# A minibinder interface on a DUF4276 domain-containing protein

The surface covered by the binder combines acidic and basic loops with the exposed faces of short helices on a DUF4276 domain-containing protein from Streptosporangiaceae. The binder is a helical protein of 88 residues. All structures are computed, and every stated effect on binding is a judgement drawn from a predicted interface, not a measurement.

Target sequence: MIDPITIASIVEGDGEVSALPVLLRRIAETLSVWNVRIPPPRRIPRSKLIAPGGVEDAVLQASYQVTGTGGILLLIDSDDDCPASLGPALLQRAREARGDRGTSVVLAHREFEAWFLAAAASLSGCRGLADPLDPPPDPEGIRGAKEWLSARKTDGTPYKPTVDQAGLVGAFDMEQARKAAPSFDKFWRDVERLLRGGA

Starting binder sequence: MTEAEQALLNAFTDPESRRNVRFLIRMLRKEQAGEKLTPAERRRRARAKRKLRELRPKMEGYYGGAMAAHLRLLDAVLNGEDPDDVEQ

Folding the sequences together gives this model.
């Protein structure tokens, strides 16, 4: 009862280090889950994470941050890998290393920023983005979602994850993203499961 | 491409699965137009279906309910049915 639910996270990119805690807090607040602790994510390059031993070591280290209930969240981009093949493979490796914790492996469809494309209408005018900002017909099918955002900046600056990602995560409409990005809907459902005790 | 076809294709990021989905859709439309598939086309269709059927339970396990609508479209195409006729 007095121990919070901990979500210890592993990410591949520097932008996600600041952005993911913002997103997790928004979801927890939406679900009225108040007793939650979100330590800073561990950043591990994708190639190191996927290599033999990589996810196992990362999960073990993250598990030390989980006190009481909670779990471990691994978030990477799918790029051109199949999420339904790579995700379960990484999850199996994670569970072999620490099977007594709730664990979720989520691959953002191609890249994290696809979630912003999916909710682009809600980001109209945000951080120098165009107003209106019309979502592409296939948000998760766009190669180069970061470049898509940069091309729609009206203030002469590019989209940069370390500058913009946390602010956009704080602003975007999560329900629009859930409807248009199945990888975000999986992410949201997995976070909900971790927040409700890992069931 | 129709909305249903695009939605099905959007379920996949890897080039092989996307090529297989596109091919199945193309063969469905060819047969609807009254054309017969060549022996090579039938063999490639069988291979594409086998690959996607192997993947189908992995998708259900990984996505859970997040892709339920997309999986109904996949099932239609795997059964030779028109994805446009699937109720969402």
């Amino acid at each position: 009862m007095i121990d919070p639910i901990t979500i210890a996270s592993i990410v591949e990119g520097d932008g996600e280090v600041s952005a993911l805690p913002v997103l997790l807090r928004r979801i927890a607040e939406t679900l009225s889950v108040w007793n939650v602790r979100i330590p800073p994510p561990r950043r591990i390059p994708r190639s190191k994470l996927i290599a033999p031993g990589g996810v196992e070591d990362a999960v073990l280290q993250a598990s030390y941050q989980v006190t009481g209930t909670g779990g471990i969240l691994l978030l990477i981009d799918s790029d051109d890998d199949c999420p339904a093949s790579l995700g379960p493979a990484l999850l199996q490796r994670a569970r072999e290393a620490r099977g007594d914790r709730g664990t979720s492996v989520v691959l953002a469809h191609r890249e994290f920023e696809a979630w912003f494309l999916a909710a682009a209408a809600s980001l109209s005018g945000c951080r120098g983005l165009a107003d209106p900002l019309d979502p592409p017909p296939d948000p998760e099918g766009i190669r180069g979602a970061k470049e898509w955002l940069s091309a729609r900046k009206t203030d002469g600056t590019p989209y940069k994850p370390t500058v913009d990602q946390a602010g956009l995560v704080g602003a975007f409409d999560m329900e629009q993203a859930r409807k248009a990005a199945p990888s975000f809907d999986k992410f949201w459902r997995d976070v909900e499961r971790l927040l409700r005790g890992g069931a | 491409m129709t909305e249903a076809e695009q939605a099905l294709l959007n379920a996949f990021t890897d080039p092989e699965s996307r090529r297989n989905v596109r091919f199945l859709i193309r063969m469905l439309r060819k047969e609807q137009a009254g054309e017969k598939l060549t022996p090579a086309e039938r063999r490639r269709r069988a291979r594409a279906k086998r690959k996607l059927r192997e993947l189908r339970p992995k998708m259900e396990g990984y996505y859970g309910g997040a892709m339920a609508a997309h999986l109904r479209l996949l099932d239609a195409v795997l059964n030779g049915e028109d994805p446009d006729d699937v109720e969402q």

Initially, the binder's helix 1, the following loop and helix 2 meet target residues Asp80–Cys82, His109, Arg110 and Asp138. Helices 3 and 4 lie against target Cys82–Pro88 and Pro182–Lys186. Each step modifies the incumbent, the best design so far, and is compared with it. Substitutions always refer to the binder.

## The Asp138, Arg110 and Cys82 region

In step 1, Ala7→His/Arg18→Gln/Lys49→Ile is predicted to improve binding. His7 in helix 1 forms a hydrogen bond to target Asp138, where alanine had no stable contact. In helix 2, Arg18 lay close to the similarly charged target Arg110, and neutral glutamine, which only grazes it, plausibly relieves repulsion. Position 49 in helix 3 stays off the interface. Elsewhere, binder Asn10 gains packing on target Gly141 and the backbone of binder Tyr63 bonds to target Arg189, while some packing by helices 3 and 4 is lost. The individual contributions are unresolved, and all three substitutions enter the incumbent.

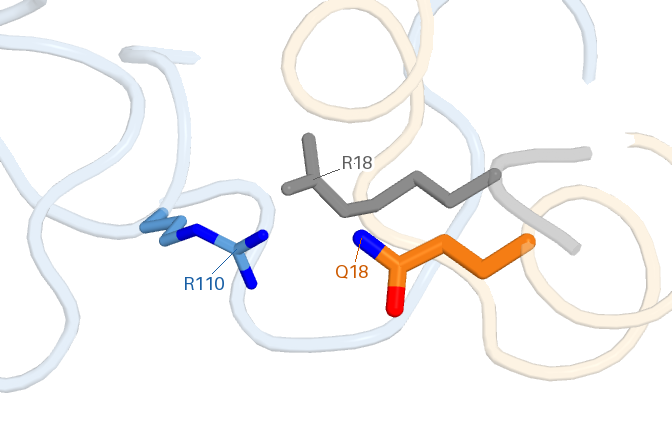
Arg18→Gln beside target Arg110, with the old side chain in gray, the new one in orange and the target in blue. Throughout, dashed lines are the polar contacts of just the one model drawn; some don't hold up in repeat predictions, and the text doesn't count them.

Step 2, His7→Phe/Asp14→Asn/Leu55→Trp, is predicted to weaken binding greatly. Phenylalanine cannot keep the hydrogen bond to target Asp138, and Asn14 in the loop only brushes target Cys82, against which aspartate packed. Trp55 in helix 3 retains the Cys82 contact and reaches target Ser85, but the bond from binder Tyr63 to Arg189 disappears. The lost polar contacts may outweigh the added packing.

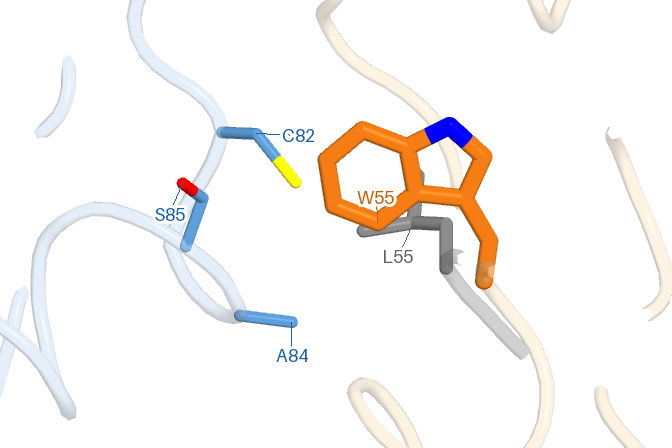
Leu55→Trp with target Cys82, Ala84 and Ser85.

## The Pro182–Arg189 helix

Predicted binding is sharply reduced in step 3 by Leu55→Phe/Gly65→Leu/Ala66→Phe. In the incumbent, Leu55 rests on target Cys82, while in helix 4 Gly65 skims target Arg189 and Ala66 sits against target Pro182 and Asp185. Each replacement adds bulk, so crowding is possible, but the variant cannot be placed reliably on the target.

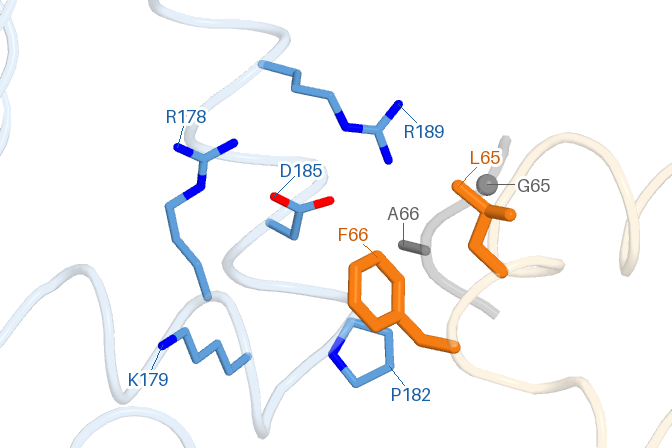
Ala66→Phe/Gly65→Leu with target Arg178, Lys179, Pro182, Asp185 and Arg189.

Step 4, Ala11→Ile/Tyr63→Asn/Ala66→Leu, is predicted to be strongly deleterious. It enlarges Ala11, in helix 1 at the edge of target His109, and Ala66, while removing the aromatic ring of Tyr63 in helix 3. Asparagine could in principle keep that residue's backbone bond to Arg189, but no dependable model of the complex emerges to show what changes.

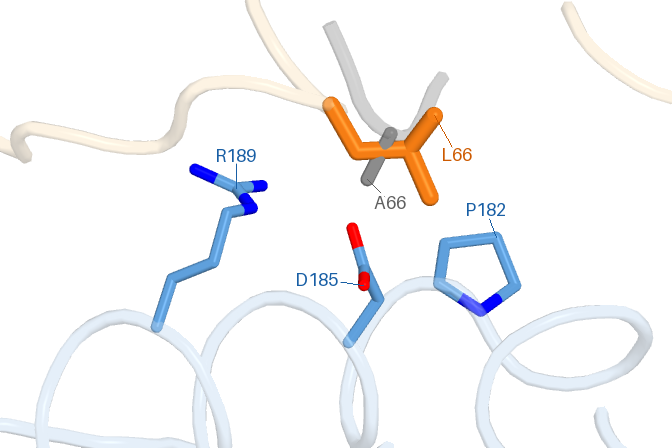
Ala66→Leu with target Pro182, Asp185 and Arg189.

## The Ser78–Pro83 segment and His109

With Thr13→Ala/Ala69→Pro in step 5, predicted binding is improved. Thr13, in the binder loop, packed against target His109 and Arg110 and bonded to the backbone of target Asp81. Alanine gives up that bond and lightly touches target Ser78–Asp81, Pro83, His109 and Arg110. Position 69 in helix 4 has no stable contact before or after, and binder Tyr63 gains packing on target Ser183. A smaller residue may let the loop settle more easily, or proline may influence helix 4. Both substitutions are carried forward.

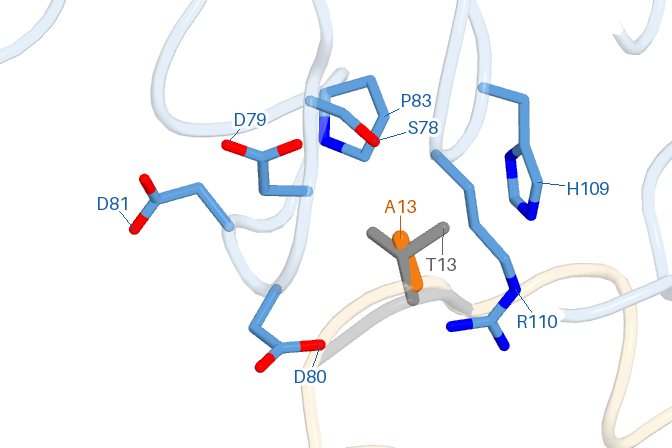
Thr13→Ala with target Ser78–Asp81, Pro83, His109 and Arg110.

The step 6 variant, Ala13→Leu/Tyr62→Lys, is expected to be a much weaker binder. Tyr62 in helix 3 packs against target Pro83, Ala84, Pro88 and Lys186 and bonds to the backbone of target Leu107. Lysine lacks the ring and would bring positive charge near Lys186, while Leu13 adds bulk to the closely surrounded loop. Either could be responsible, as the binding geometry becomes uncertain.

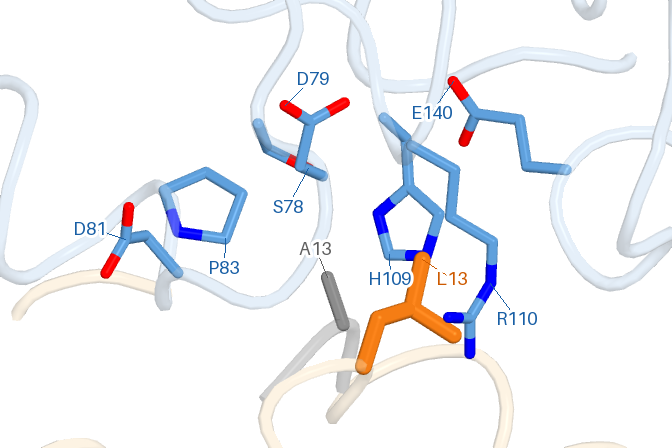
Ala13→Leu, overlaid on the incumbent's pose, with target Ser78, Asp79, Asp81, Pro83, His109, Arg110 and Glu140.

Step 7 introduces Phe12→Tyr/Asp14→Gly in the loop and is predicted to impair binding severely. Phe12 bonded to target Arg110 through its backbone, whereas tyrosine packs on target His109, Glu140 and Pro182 and bonds to Glu140. Gly14 retains only a trace of aspartate's packing on target Asp81 and Cys82. Binder Tyr62 and Tyr63 gain contacts, but Asn10 lets go of target Asp138 and Pro15 of target Asp80. The new interactions apparently do not compensate for a displaced or more flexible loop.

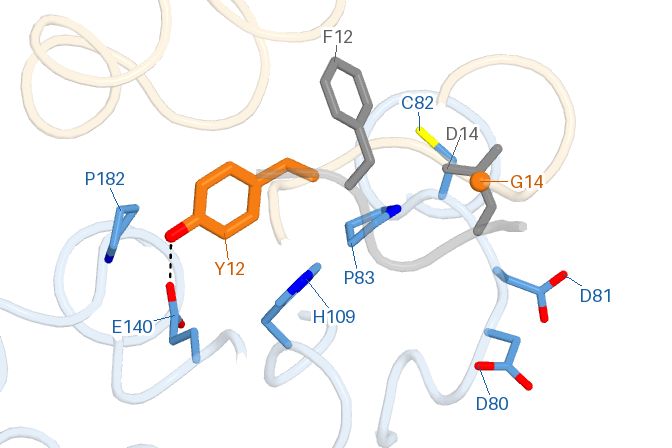
Phe12→Tyr/Asp14→Gly with target Asp80–Pro83, His109, Glu140 and Pro182.

Predicted binding is essentially unchanged by Glu3→Pro/Phe12→His/Gly65→Ala in step 8. Position 3 in helix 1 and position 65 make no stable contact with either side chain. His12 only grazes target His109 and Arg110, without the backbone bond of Phe12, suggesting that this bond is dispensable here. The incumbent is retained.

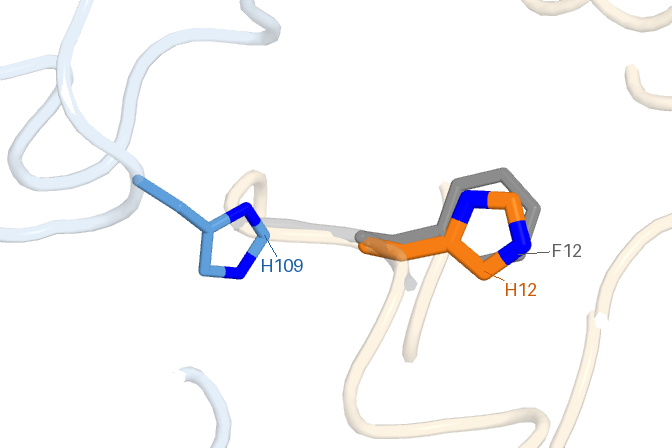
Phe12→His beside target His109.

## Contacts across both ends of the interface

In step 9, Gln18→Met/Tyr63→Val/Ala66→Val is predicted to weaken binding substantially. In the current incumbent, Gln18 bonds to target Arg143, a role methionine fills poorly. Valine offers less surface than Tyr63 to target Pro182 and Ser183, and its branched shape is less suited to a helix than Ala66. These explanations are tentative because the pose is unresolved.

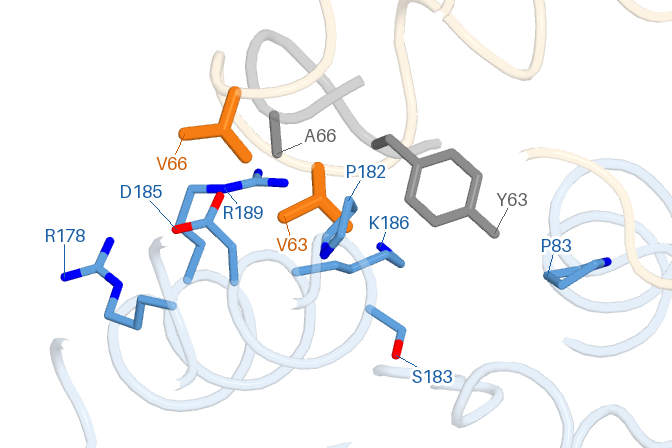
Tyr63→Val/Ala66→Val, overlaid on the incumbent's pose, with target Pro83, Pro182, Ser183, Asp185, Lys186 and Arg189.

Ala13→Leu/Leu55→Val, in step 10, is predicted to be highly deleterious. Leu13 turns alanine's light contacts into packing on target Asp80, Pro83, His109 and Arg110, yet binder Phe12 loses its bond to Arg110 and Pro15 its packing on Asp80. Leucine may therefore wedge the loop away. The shorter Val55 also scarcely reaches target Cys82.

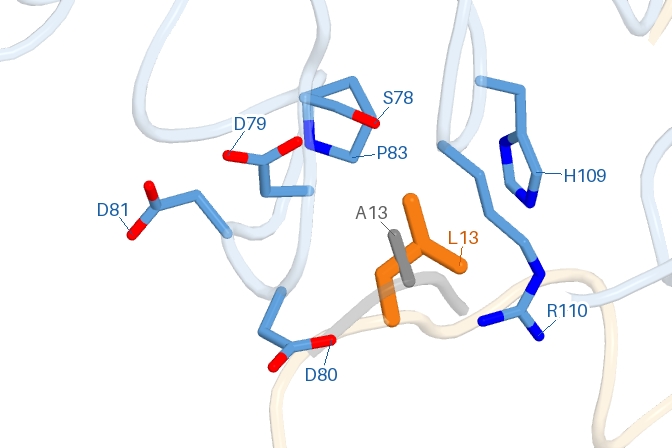
Ala13→Leu with target Ser78–Asp81, Pro83, His109 and Arg110.

Step 11, Gln6→Val/His7→Lys/Ala66→Trp, is predicted to impair binding markedly. In helix 1, the light contact of Gln6 and the hydrogen bond of His7 with target Asp138 both vanish, despite lysine's complementary charge. Trp66 extends its packing to target Lys179 and Ala180 and bonds to the backbone of target Arg178. Binder Ala13 packs more closely, but Tyr63 leaves target Ser183. The extra surface seems not to offset these losses.

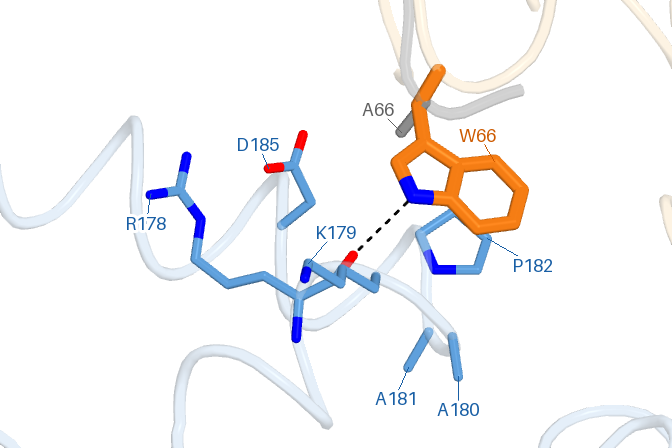
Ala66→Trp with target Arg178–Pro182 and Asp185.

## The surfaces beneath binder Asn10, Tyr62 and Ala66

Predicted binding is greatly reduced by step 12, Asn10→His/Tyr62→His/Ala66→Glu. Asn10 in helix 1 bonds to target Asp138 by its side chain and to target His109 by its backbone, an arrangement histidine may not reproduce. His62 is probably too short for tyrosine's bond to target Leu107, and Glu66 would bring like charge near target Asp185. No reliable pose distinguishes these possibilities.

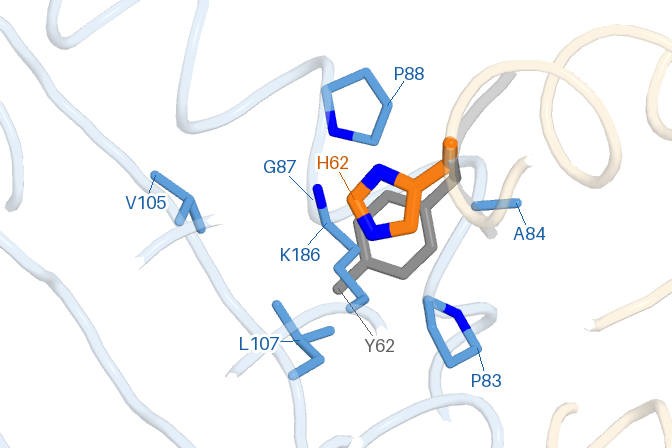
Tyr62→His, overlaid on the incumbent's pose, with target Pro83, Ala84, Gly87, Pro88, Val105, Leu107 and Lys186.

Step 13 combines Asn10→Phe/Ala11→Leu/Asp14→Ser and is expected to give a far weaker binder. Phenylalanine cannot donate a side-chain hydrogen bond to target Asp138, leucine adds volume beside target His109, and serine offers less to target Asp81 and Cys82. The variant's actual contacts remain undetermined.

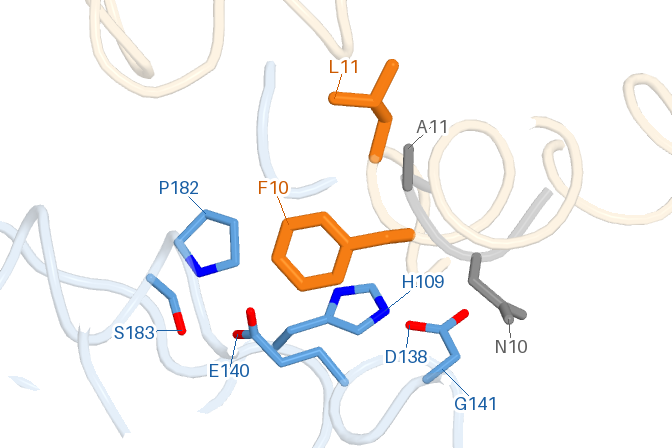
Asn10→Phe/Ala11→Leu with target His109, Asp138, Glu140, Gly141, Pro182 and Ser183.

In step 14, Pro15→Tyr/Tyr62→Lys/Ala66→Gly is predicted to weaken binding drastically. It replaces the rigid proline resting on target Asp80 at the start of helix 2, again removes the Tyr62 ring, and deletes the methyl group facing target Pro182 and Asp185. Lost packing and greater flexibility are plausible causes, although the complex is too uncertain to interpret.

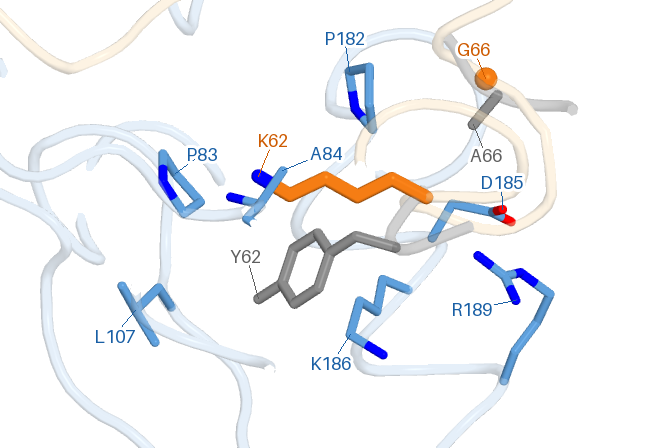
Tyr62→Lys/Ala66→Gly, overlaid on the incumbent's pose, with target Pro83, Ala84, Leu107, Pro182, Asp185, Lys186 and Arg189.

His7→Leu/Gln18→Gly/Ala66→Leu, in step 15, is predicted to be strongly deleterious. Leu7 merely brushes target Asp138 and Gly18 loses target Arg143, so neither hydrogen bond survives. Despite its size, Leu66 keeps contact with target Asp185 but no longer packs on Pro182. Any of these losses could contribute.

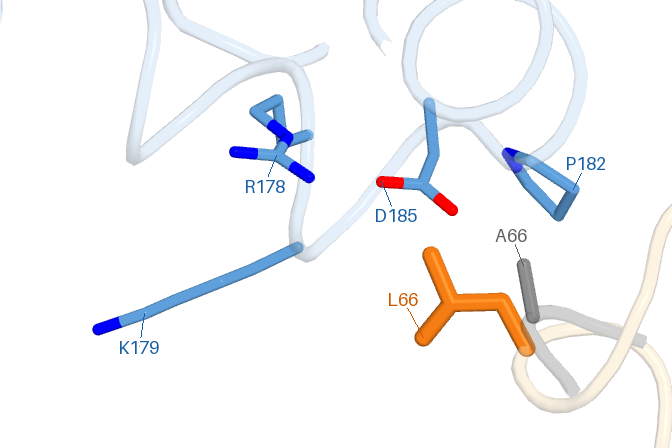
Ala66→Leu with target Arg178, Lys179, Pro182 and Asp185.

## The complete interface

The best design is the step 5 incumbent, carrying Ala7→His/Thr13→Ala/Arg18→Gln/Lys49→Ile/Ala69→Pro. Its interface is modelled with confidence, and it is expected to be a much stronger binder than the starting design.

Final binder sequence: MTEAEQHLLNAFADPESQRNVRFLIRMLRKEQAGEKLTPAERRRRARAIRKLRELRPKMEGYYGGAMAPHLRLLDAVLNGEDPDDVEQ

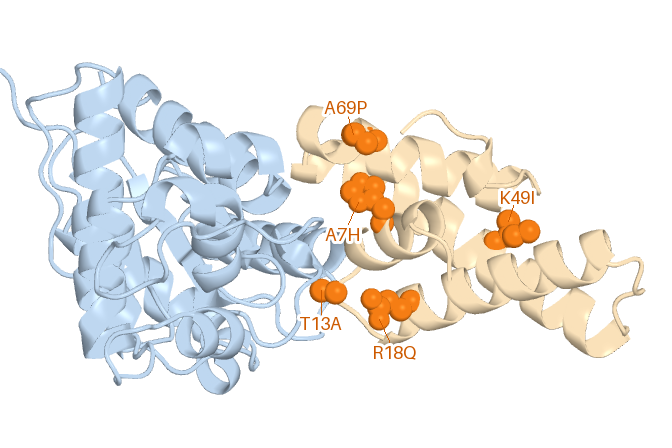
The final complex, with the target in pale blue, the binder in pale orange and side chains that differ from the start as orange spheres.

Because substitutions were always combined, preferences at single positions are inferences. The predictions favor hydrogen-bonding side chains at binder His7 and Asn10, facing target Asp138, and neutral, polar Gln18 near target Arg110 and Arg143. They favor a small residue at position 13, with Asp14 and Pro15 lying against target Asp80–Cys82.

In helices 3 and 4, they favor Leu55 on target Cys82, Tyr62 packed among target Pro83, Ala84, Pro88 and Lys186 while bonding to Leu107, and Tyr63 and Ala66 against target Pro182. Binder Met59 and Met67, never varied, add packing on Ala84 and Pro182 respectively. Every variant replacing Ala66, whether with a larger, smaller or charged residue, has much weaker predicted binding. The predictions also argue against positive charge near target Arg110, bulk at binder position 13, loss of either tyrosine, and exchanging established hydrogen bonds for hydrophobic surface.